The target is the putative metal-dependent hydrolase F7888_07520.

Target sequence: MDHRYPIGTFEFEGEITNGVINDWIDQIEELPKLLREAVKELNNEQLDTPYRSGGWTVRQVIHHISDSHMNAYVRFKLALTEENPVIKPYDEGKWAELSDYTMPIDLSLSLLEALHSRLTNLLRSLNIEDTKKTFIHPDSGEVSIGLNIGIYAWHGRHHLAHITSLIKHKGW

Starting nanobody, numbered sequentially along the chain: QVQLVESGGALVQPGGSLRLSCAASGFTEVPGSMRWYRQAPGKEREWVAGMMISNGRISYEDSVKGRFTISRDDARNTVYLQMNSLKPEDTAVYYCNVMSIEEYWGQGTQVTVSS

The predicted pose of the binder on its target:
């Protein structure tokens, strides 16, 4: 098993239809509940276990999901309200070393629940023409709103799989 | 052990109807969503319909909207796909998918629409 990419990388070929987008939005909407369910029985020692050698702890992964999806939420709004804006990337590795990554996971789990509720309400309001609007990521180039929905549906499940793979491997 | 067993695939004439079933068992947690996918010969697998378990939200791919209906029987822990007004382009292997903490797939059931 590839511990860095337990569900592979995000790949999508073909036309991004309303049905595809609706499926991705549903995945985004369900993630916070699935994440909470996956970690609800973990104690602090388990939370402070790296998901792989040289990787983040489970605690860091959970806080990272919150930071990553907060940034994504802002990028969606910028792309909807500005003409092809350039977004600012962030150093996720350095963010994961800041002091708030040592805090209780419930803070980020609760934030994700509220954030994804607002995000999915916004995304469900979009027509197909809205999903063609774009932003520019300095490293990866032009990204459409439609593609970005799929990226973040995958991203949440990607990190959930880091946690669940560790739990399975440890027999917890 | 989680198991998904699809049934109901058959040969049917254009304009006909068919009902697929997916019986799910062995879950220790509440599933997030239950879905139907299909894969036609030489094509990529595509999403057809989905149901979120927590709130009952249902969604369909545009080409099947109005013709296909997803439903659930909680007593039998079974999800259905009612397919009406079938067309030759609906010919595919239909797969049940459960998205939970982990993702699970059934073995598939063949639907053939031909005169």
């Amino acid at each position: 098993m590839d511990h860095r990419y337990p569900i592979g990388t995000f790949e999508f070929e073909g036309e991004i239809t309303n049905g595809v987008i609706n499926d991705w939005i549903d995945q985004i909407e369900e993630l916070p509940k699935l994440l909470r369910e996956a970690v609800k029985e973990l104690n602090n020692e388990q939370l402070d276990t790296p998901y792989r050698s040289g990787g983040w702890t489970v605690r860091q992964v959970i806080h990272h999901i919150s930071d990553s999806h907060m940034n994504a939420y802002v990028r969606f709004k910028l792309a909807l309200t500005e003409e092809n804006p350039v977004i600012k990337p962030y150093d996720e590795g350095k963010w994961a070393e800041l002091s708030d990554y040592t805090m209780p996971i419930d803070l980020s789990l609760s934030l994700l629940e509220a954030l994804h509720s607002r995000l999915t309400n916004l995304l469900r309001s979009l027509n197909i023409e809205d999903t063609k609007k774009t932003f520019i990521h300095p490293d990866s180039g032009e990204v459409s709103i439609g593609l970005n929905i799929g990226i973040y549906a995958w991203h949440g499940r990607h990190h959930l799989a880091h946690i669940t793979s560790l739990i399975k491997h440890k027999g917890w | 052990q989680v198991q998904l067993v699809e049934s109901g695939g058959a040969l049917v004439q254009p304009g006909g109807s068919l009902r697929l079933s997916c019986a799910a068992s062995g879950f220790t947690e509440v599933p997030g969503s239950m879905r139907w996918y299909r894969q036609a010969p030489g094509k990529e697998r595509e999403w057809v319909a989905g149901m979120m378990i927590s709130n009952g939200r249902i969604s369909y791919e545009d080409s099947v909207k109005g013709r296909f209906t997803i439903s659930r029987d909680d007593a039998r822990n079974t999800v259905y796909l009612q397919m009406n007004s079938l067309k030759p382009e609906d010919t595919a292997v239909y797969y049940c998918n459960v998205m939970s903490i982990e993702e699970y797939w059934g073995q598939g059931t063949q639907v053939t629409v031909s005169s």

Every structure and binding outcome described here comes from computation rather than measurement.

## Mutant 1: I101V

The binder's Ile101, in CDR3, packs against target Glu37, Ala38 and Thr164. Under I101V, predicted affinity does not move, and the starting design remains the current lead. Valine keeps the first two contacts, so reaching Thr164 seems dispensable.

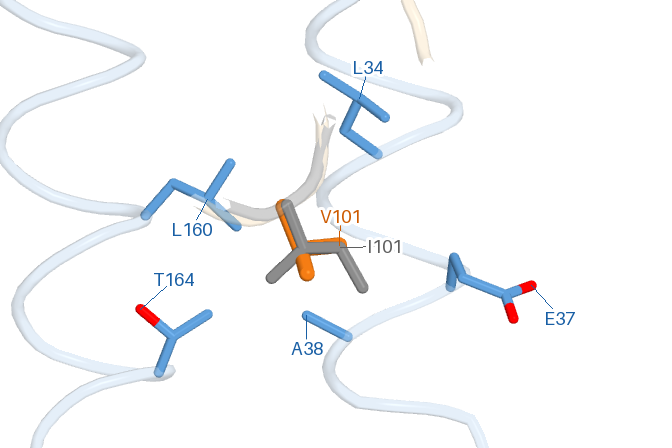
I101V near target Glu37, Ala38 and Thr164, with the old side chain gray, the new one orange and target residues blue. In every panel, a dashed line is a polar contact in that particular model; the description keeps to bonds found in a majority of the models.

## Mutant 2: S33A

Ser33 in the binder's CDR1 hydrogen-bonds to target Glu30. S33A is predicted to hinder binding and is dropped. The mutant cannot be placed reliably on the target, but alanine plausibly gives up the hydroxyl without adding enough packing to compensate.

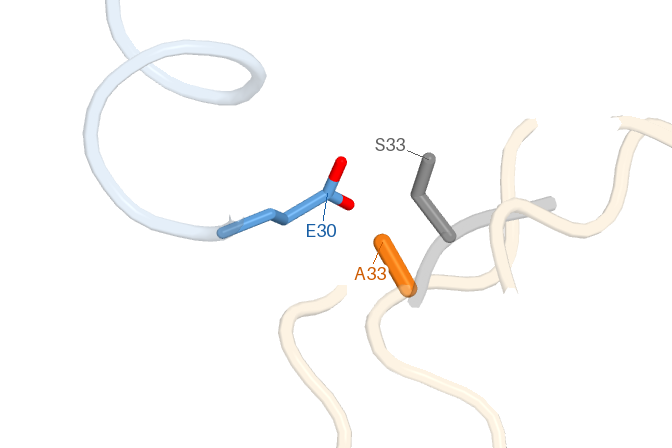
S33A beside target Glu30.

## Mutant 3: S54A/S59K

In CDR2, Ser54 grazes target Lys33 and Ser59 hydrogen-bonds to target Asp26. Placed in the current lead, S54A/S59K shifts predicted binding very unfavorably. No trustworthy bound structure emerges, and neither replacement can be blamed individually.

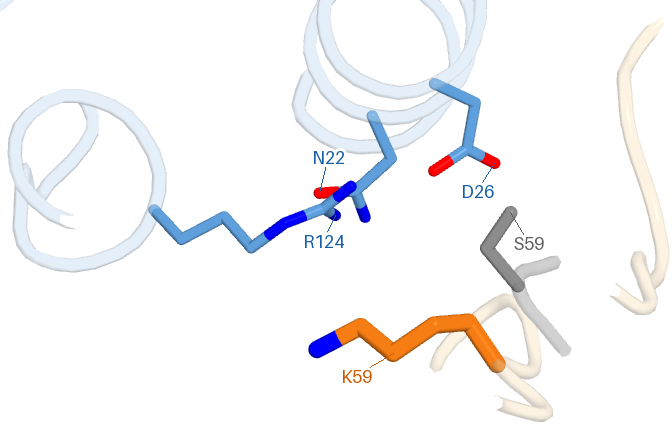
S59K near target Asn22, Asp26 and Arg124.

## Mutant 4: S100K

Ser100 in CDR3 makes only glancing contact with target Leu34. There is reason to expect that S100K makes binding much weaker. Its binding geometry is uncertain, though a long, charged side chain may fit poorly beside this leucine.

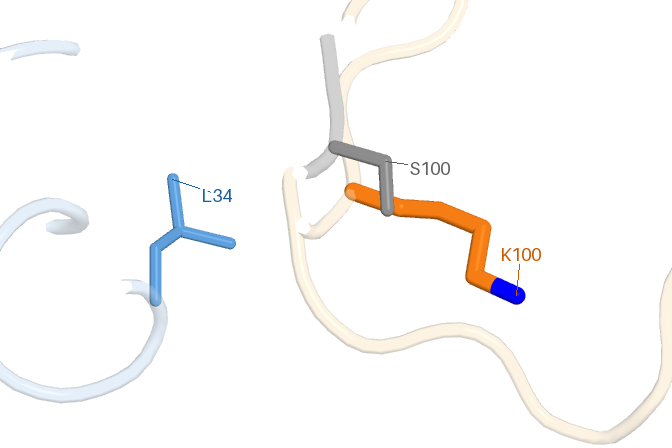
S100K beside target Leu34.

## Mutant 5: P31I

Pro31 in CDR1 has no persistent contact with the target. The P31I variant is predicted to bind more strongly and becomes the current lead. Isoleucine has no persistent contact either, but binder Val30 now packs against target Glu37, and binder Glu102 against target Lys168. Removing proline's backbone constraint may let the loop settle differently.

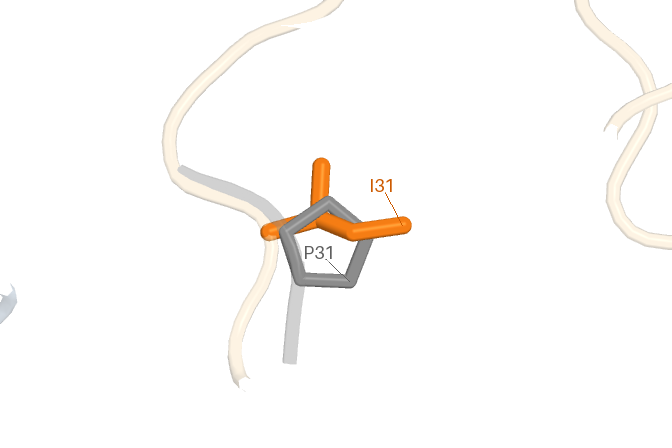
P31I, with no target residue close enough to be drawn.

## Mutant 6: M52L

Met52 in CDR2 lies against target Asp26, Glu29 and Glu30. Under M52L, predicted affinity moves upward, and the replacement is carried forward. Leucine retains Asp26 and Glu29, while Glu30 gains a backbone hydrogen bond with binder Ser33 and packing from binder Met99. The Glu102 packing is lost. The more compact side chain may let its neighbors fit better around Glu30.

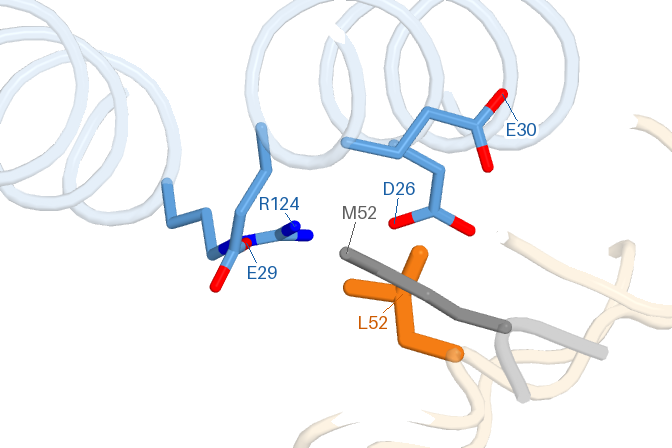
M52L near target Asp26, Glu29 and Glu30.

## Mutant 7: R35T

The binder's Arg35 forms salt bridges with target Asp23 and Glu30. R35T is predicted to hinder binding severely and is discarded. Threonine makes no lasting contact, and binder Ser33 and Ser59 lose their hydrogen bonds, despite new contacts from Leu52 and Ser54. This acidic patch probably needs arginine's reach and positive charge.

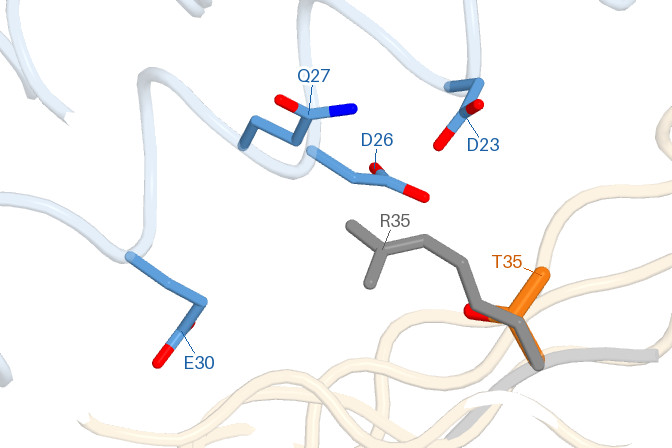
R35T near target Asp23, Asp26 and Glu30.

## Mutant 8: S33V/S100G

Binder Ser33 makes two hydrogen bonds to target Glu30, one involving backbone, and Ser100 has a backbone hydrogen bond to target Arg157. S33V/S100G shifts modelled binding favorably, and both replacements join the current lead.

Val33 packs against Asp26 and Glu30, and Gly100 preserves the backbone bond. Binder Ile31 now meets target Lys33, Leu34 and Glu37, while Val30 loses its packing and Arg35 its bridge to Glu30. Nonpolar packing can apparently stand in for the serine's hydrogen bonds, although the two replacements' contributions cannot be separated.

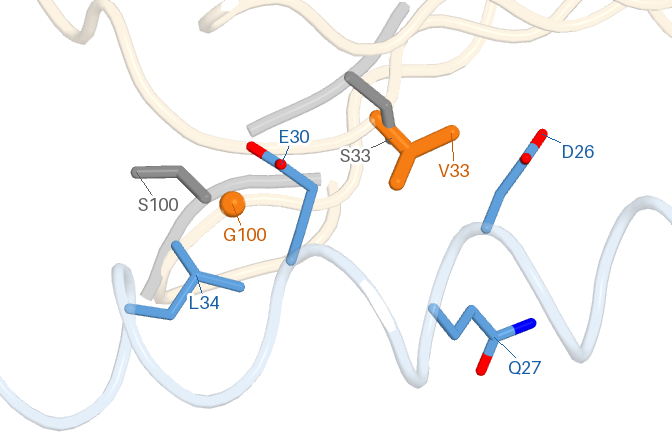
S33V/S100G near target Asp26, Glu30 and Leu34.

## Mutant 9: N55K/I101V

Binder Asn55 brushes target Glu29, while Ile101 packs against Leu34, Ala38 and Thr164 and has a backbone hydrogen bond to Arg157. N55K/I101V is expected to make binding neither stronger nor weaker, so the current lead stands. Lys55 forms a salt bridge with Glu29, and Val101 touches Leu34 and Glu37. Losses may offset the bridge: the Arg157 bond disappears, as do contacts from binder Gly32, Trp47 and Asp62.

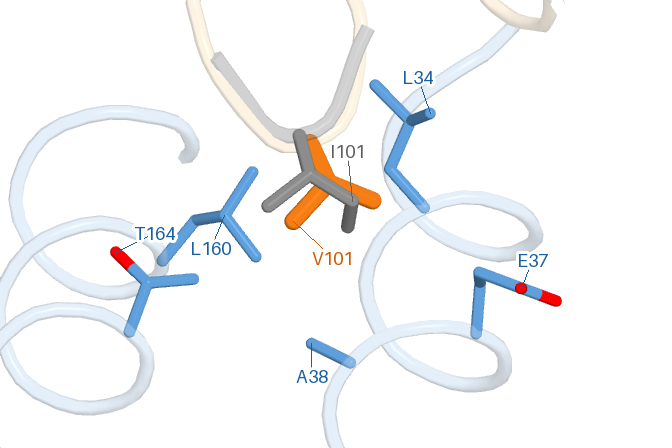
I101V near target Leu34, Glu37, Ala38 and Thr164.

## Mutant 10: G32Y/V33H

In CDR1, Gly32 makes a backbone hydrogen bond to target Glu30, and Val33 rests on Asp26 and Glu30. The G32Y/V33H variant is predicted to bind far less strongly than the current lead. Tyr32 packs against Glu30, Lys33 and Leu34, and His33 against Asp26 alone, but the backbone bond and Ile31's packing vanish. The two rings together probably push the loop out of position.

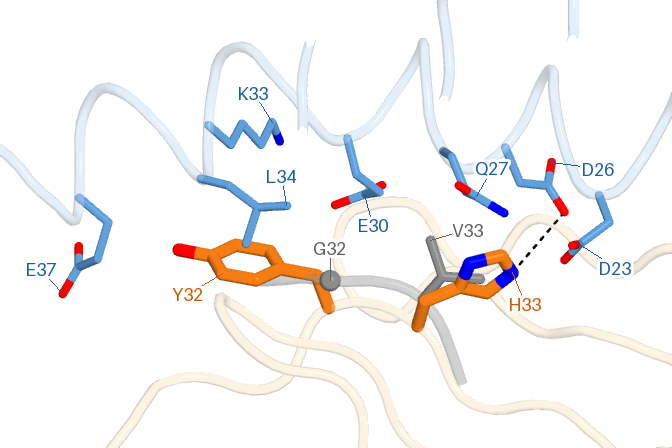
G32Y/V33H near target Asp26, Glu30, Lys33 and Leu34.

## Mutant 11: S54T

Binder Ser54 now hydrogen-bonds to target Glu30 and packs against Lys33. Under S54T, predicted affinity stays level, and serine is retained. Threonine makes the same contacts, suggesting that its extra methyl group is tolerated but adds little.

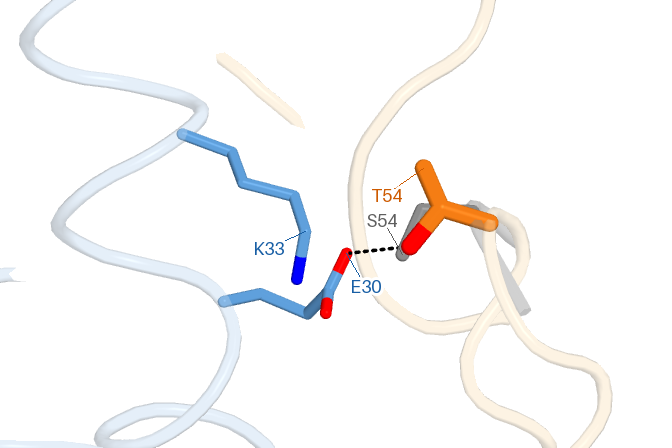
S54T beside target Glu30 and Lys33.

## Mutant 12: R35S/S59R

Binder Arg35 pairs with target Asp23, while Ser59 only skims Asn22 and Asp26. R35S/S59R is predicted to hinder binding greatly and is set aside. Ser35 scarcely reaches Asp23, and Arg59 packs against Asn22 but brings its positive charge near target Arg124. Repulsion may contribute, though losing the salt bridge could be enough, as R35T suggests.

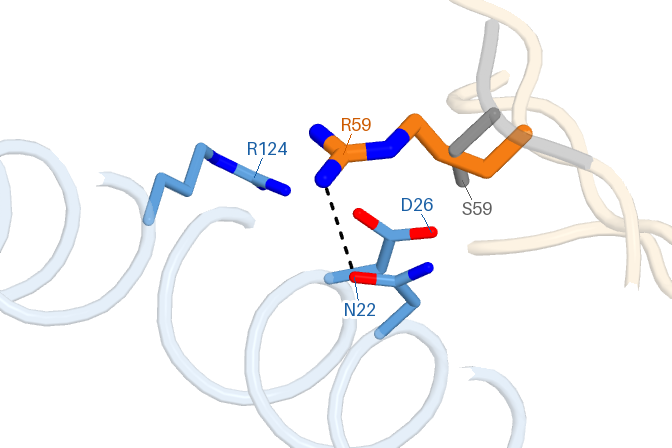
S59R near target Asn22, Asp26 and Arg124.

## Mutant 13: M99L

Met99 in CDR3 packs against target Gln27 and Arg157. M99L leaves predicted binding where it was, and methionine stays. Leucine maintains both contacts, so nonpolar bulk seems to matter more than the exact shape.

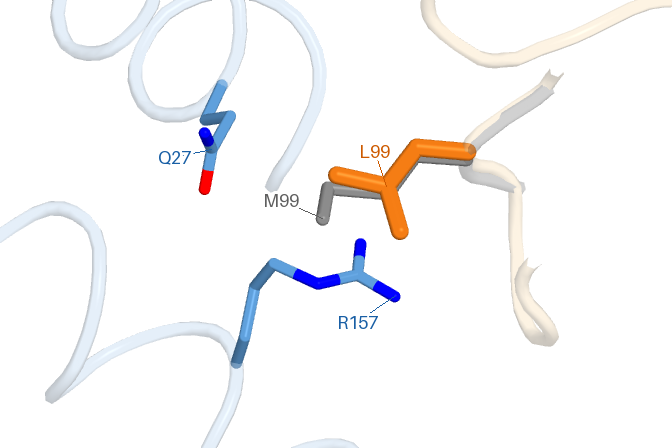
M99L beside target Gln27 and Arg157.

## Mutant 14: G32T

Binder Gly32 meets target Glu30 through a backbone hydrogen bond. There is reason to expect that G32T makes binding much weaker, and it is not kept. Threonine packs against Glu30 and Leu34, but the hydrogen bond and Ile31's packing disappear, as with G32Y/V33H. This close approach probably depends on glycine's small size or backbone freedom.

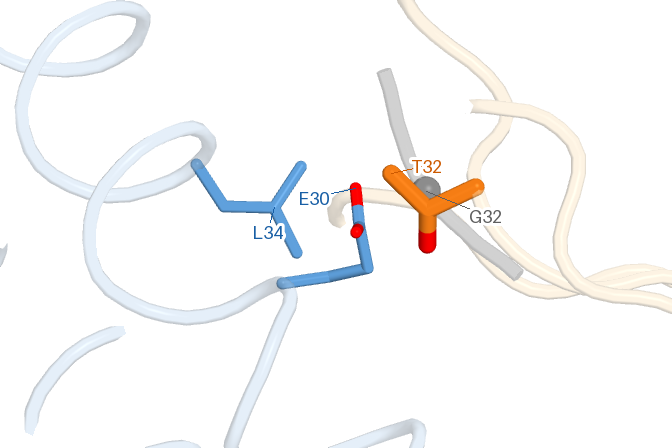
G32T beside target Glu30 and Leu34.

## Mutant 15: R57S/M99A

Binder Arg57 packs against target Arg124 despite their like charges, and Met99 contacts Gln27 and Arg157. In the predictions, the R57S/M99A variant binds less strongly than the current lead. Ser57 loses touch with the target, Ala99 only grazes Leu34 and Arg157, and binder Asp62 and Ile101 lose hydrogen bonds. Any relief from repulsion seems outweighed by lost contact, though either replacement could be responsible.

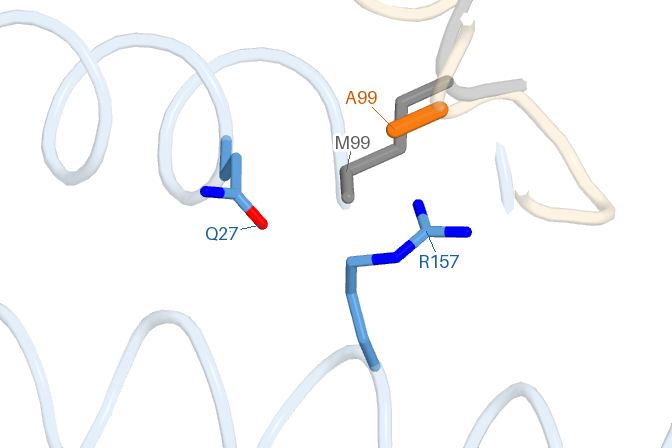
M99A near target Gln27 and Arg157.

## Mutant 16: I31L

Binder Ile31 lies against target Lys33, Leu34 and Glu37. Under I31L, modelled affinity holds steady, and isoleucine remains. Leucine covers the same residues, so either branched side chain appears to suit this patch.

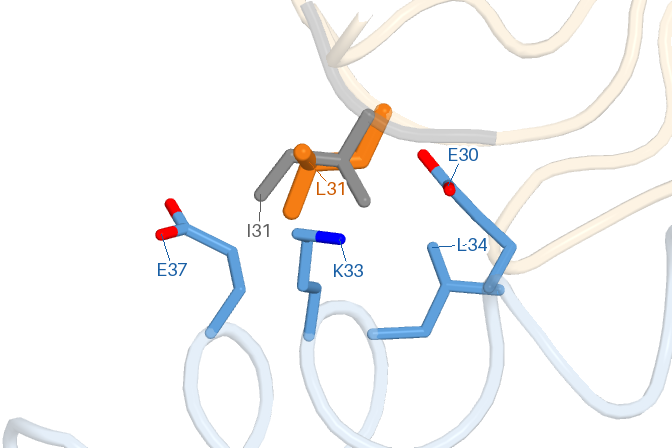
I31L near target Lys33, Leu34 and Glu37.

## Mutant 17: R35A

Binder Arg35 forms its salt bridge with target Asp23. R35A is predicted to hinder binding and is dropped. Alanine makes no lasting contact, and Ile101's backbone bond to Arg157 is also lost. This again points to the salt bridge, although the contacts do not clearly explain why the penalty is milder than with threonine.

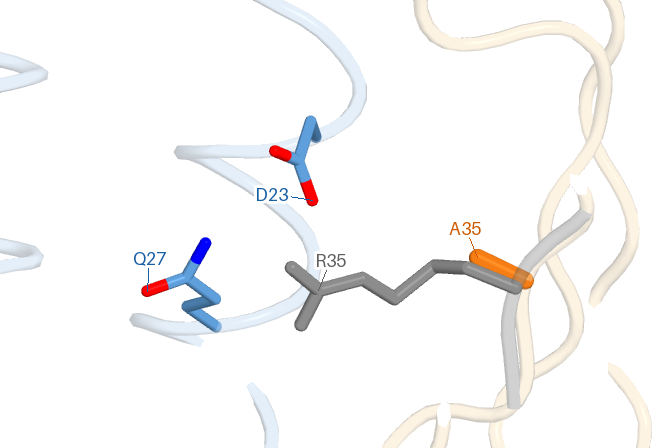
R35A near target Asp23 and Gln27.

## What the target wants from a binder

The best design is mutant 8, carrying P31I/S33V/M52L/S100G. It is predicted to bind far more strongly than the starting nanobody, with a confidently modelled interface.

Final sequence: QVQLVESGGALVQPGGSLRLSCAASGFTEVIGVMRWYRQAPGKEREWVAGMLISNGRISYEDSVKGRFTISRDDARNTVYLQMNSLKPEDTAVYYCNVMGIEEYWGQGTQVTVSS

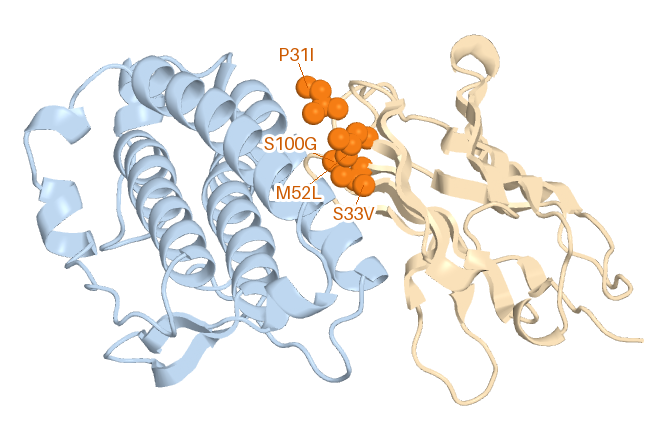
The final complex, with the target pale blue, the binder pale orange and side chains that differ from the start shown as orange spheres.

The site is helical, with an acidic stretch formed by target Asp23, Asp26, Glu29 and Glu30. The predictions favor one well-placed positive charge, binder Arg35, opposite Asp23, and moderate nonpolar side chains nearby: valine at binder position 33, leucine at 52, and isoleucine or leucine at 31. They also favor glycine at 32, whose backbone bonds to Glu30, with serine or threonine at 54 bonding to the same target residue.

In CDR3, the predictions accept methionine or leucine at 99, glycine or serine at 100, and isoleucine or valine at 101, covering the surface around target Leu34 and Arg157. Framework residues Tyr37, Trp47 and Asp62 add contacts with target residues from Asn18 to Asp23, though their replacement is untested.

The predictions argue against shortening Arg35, enlarging Gly32, putting alanine at 33 or lysine at 100, and trimming Arg57 and Met99 together. Basic residues at 59 also fare badly, though only paired replacements test them. Acidic as the site is, no mutant with an added positive side chain improves predicted binding.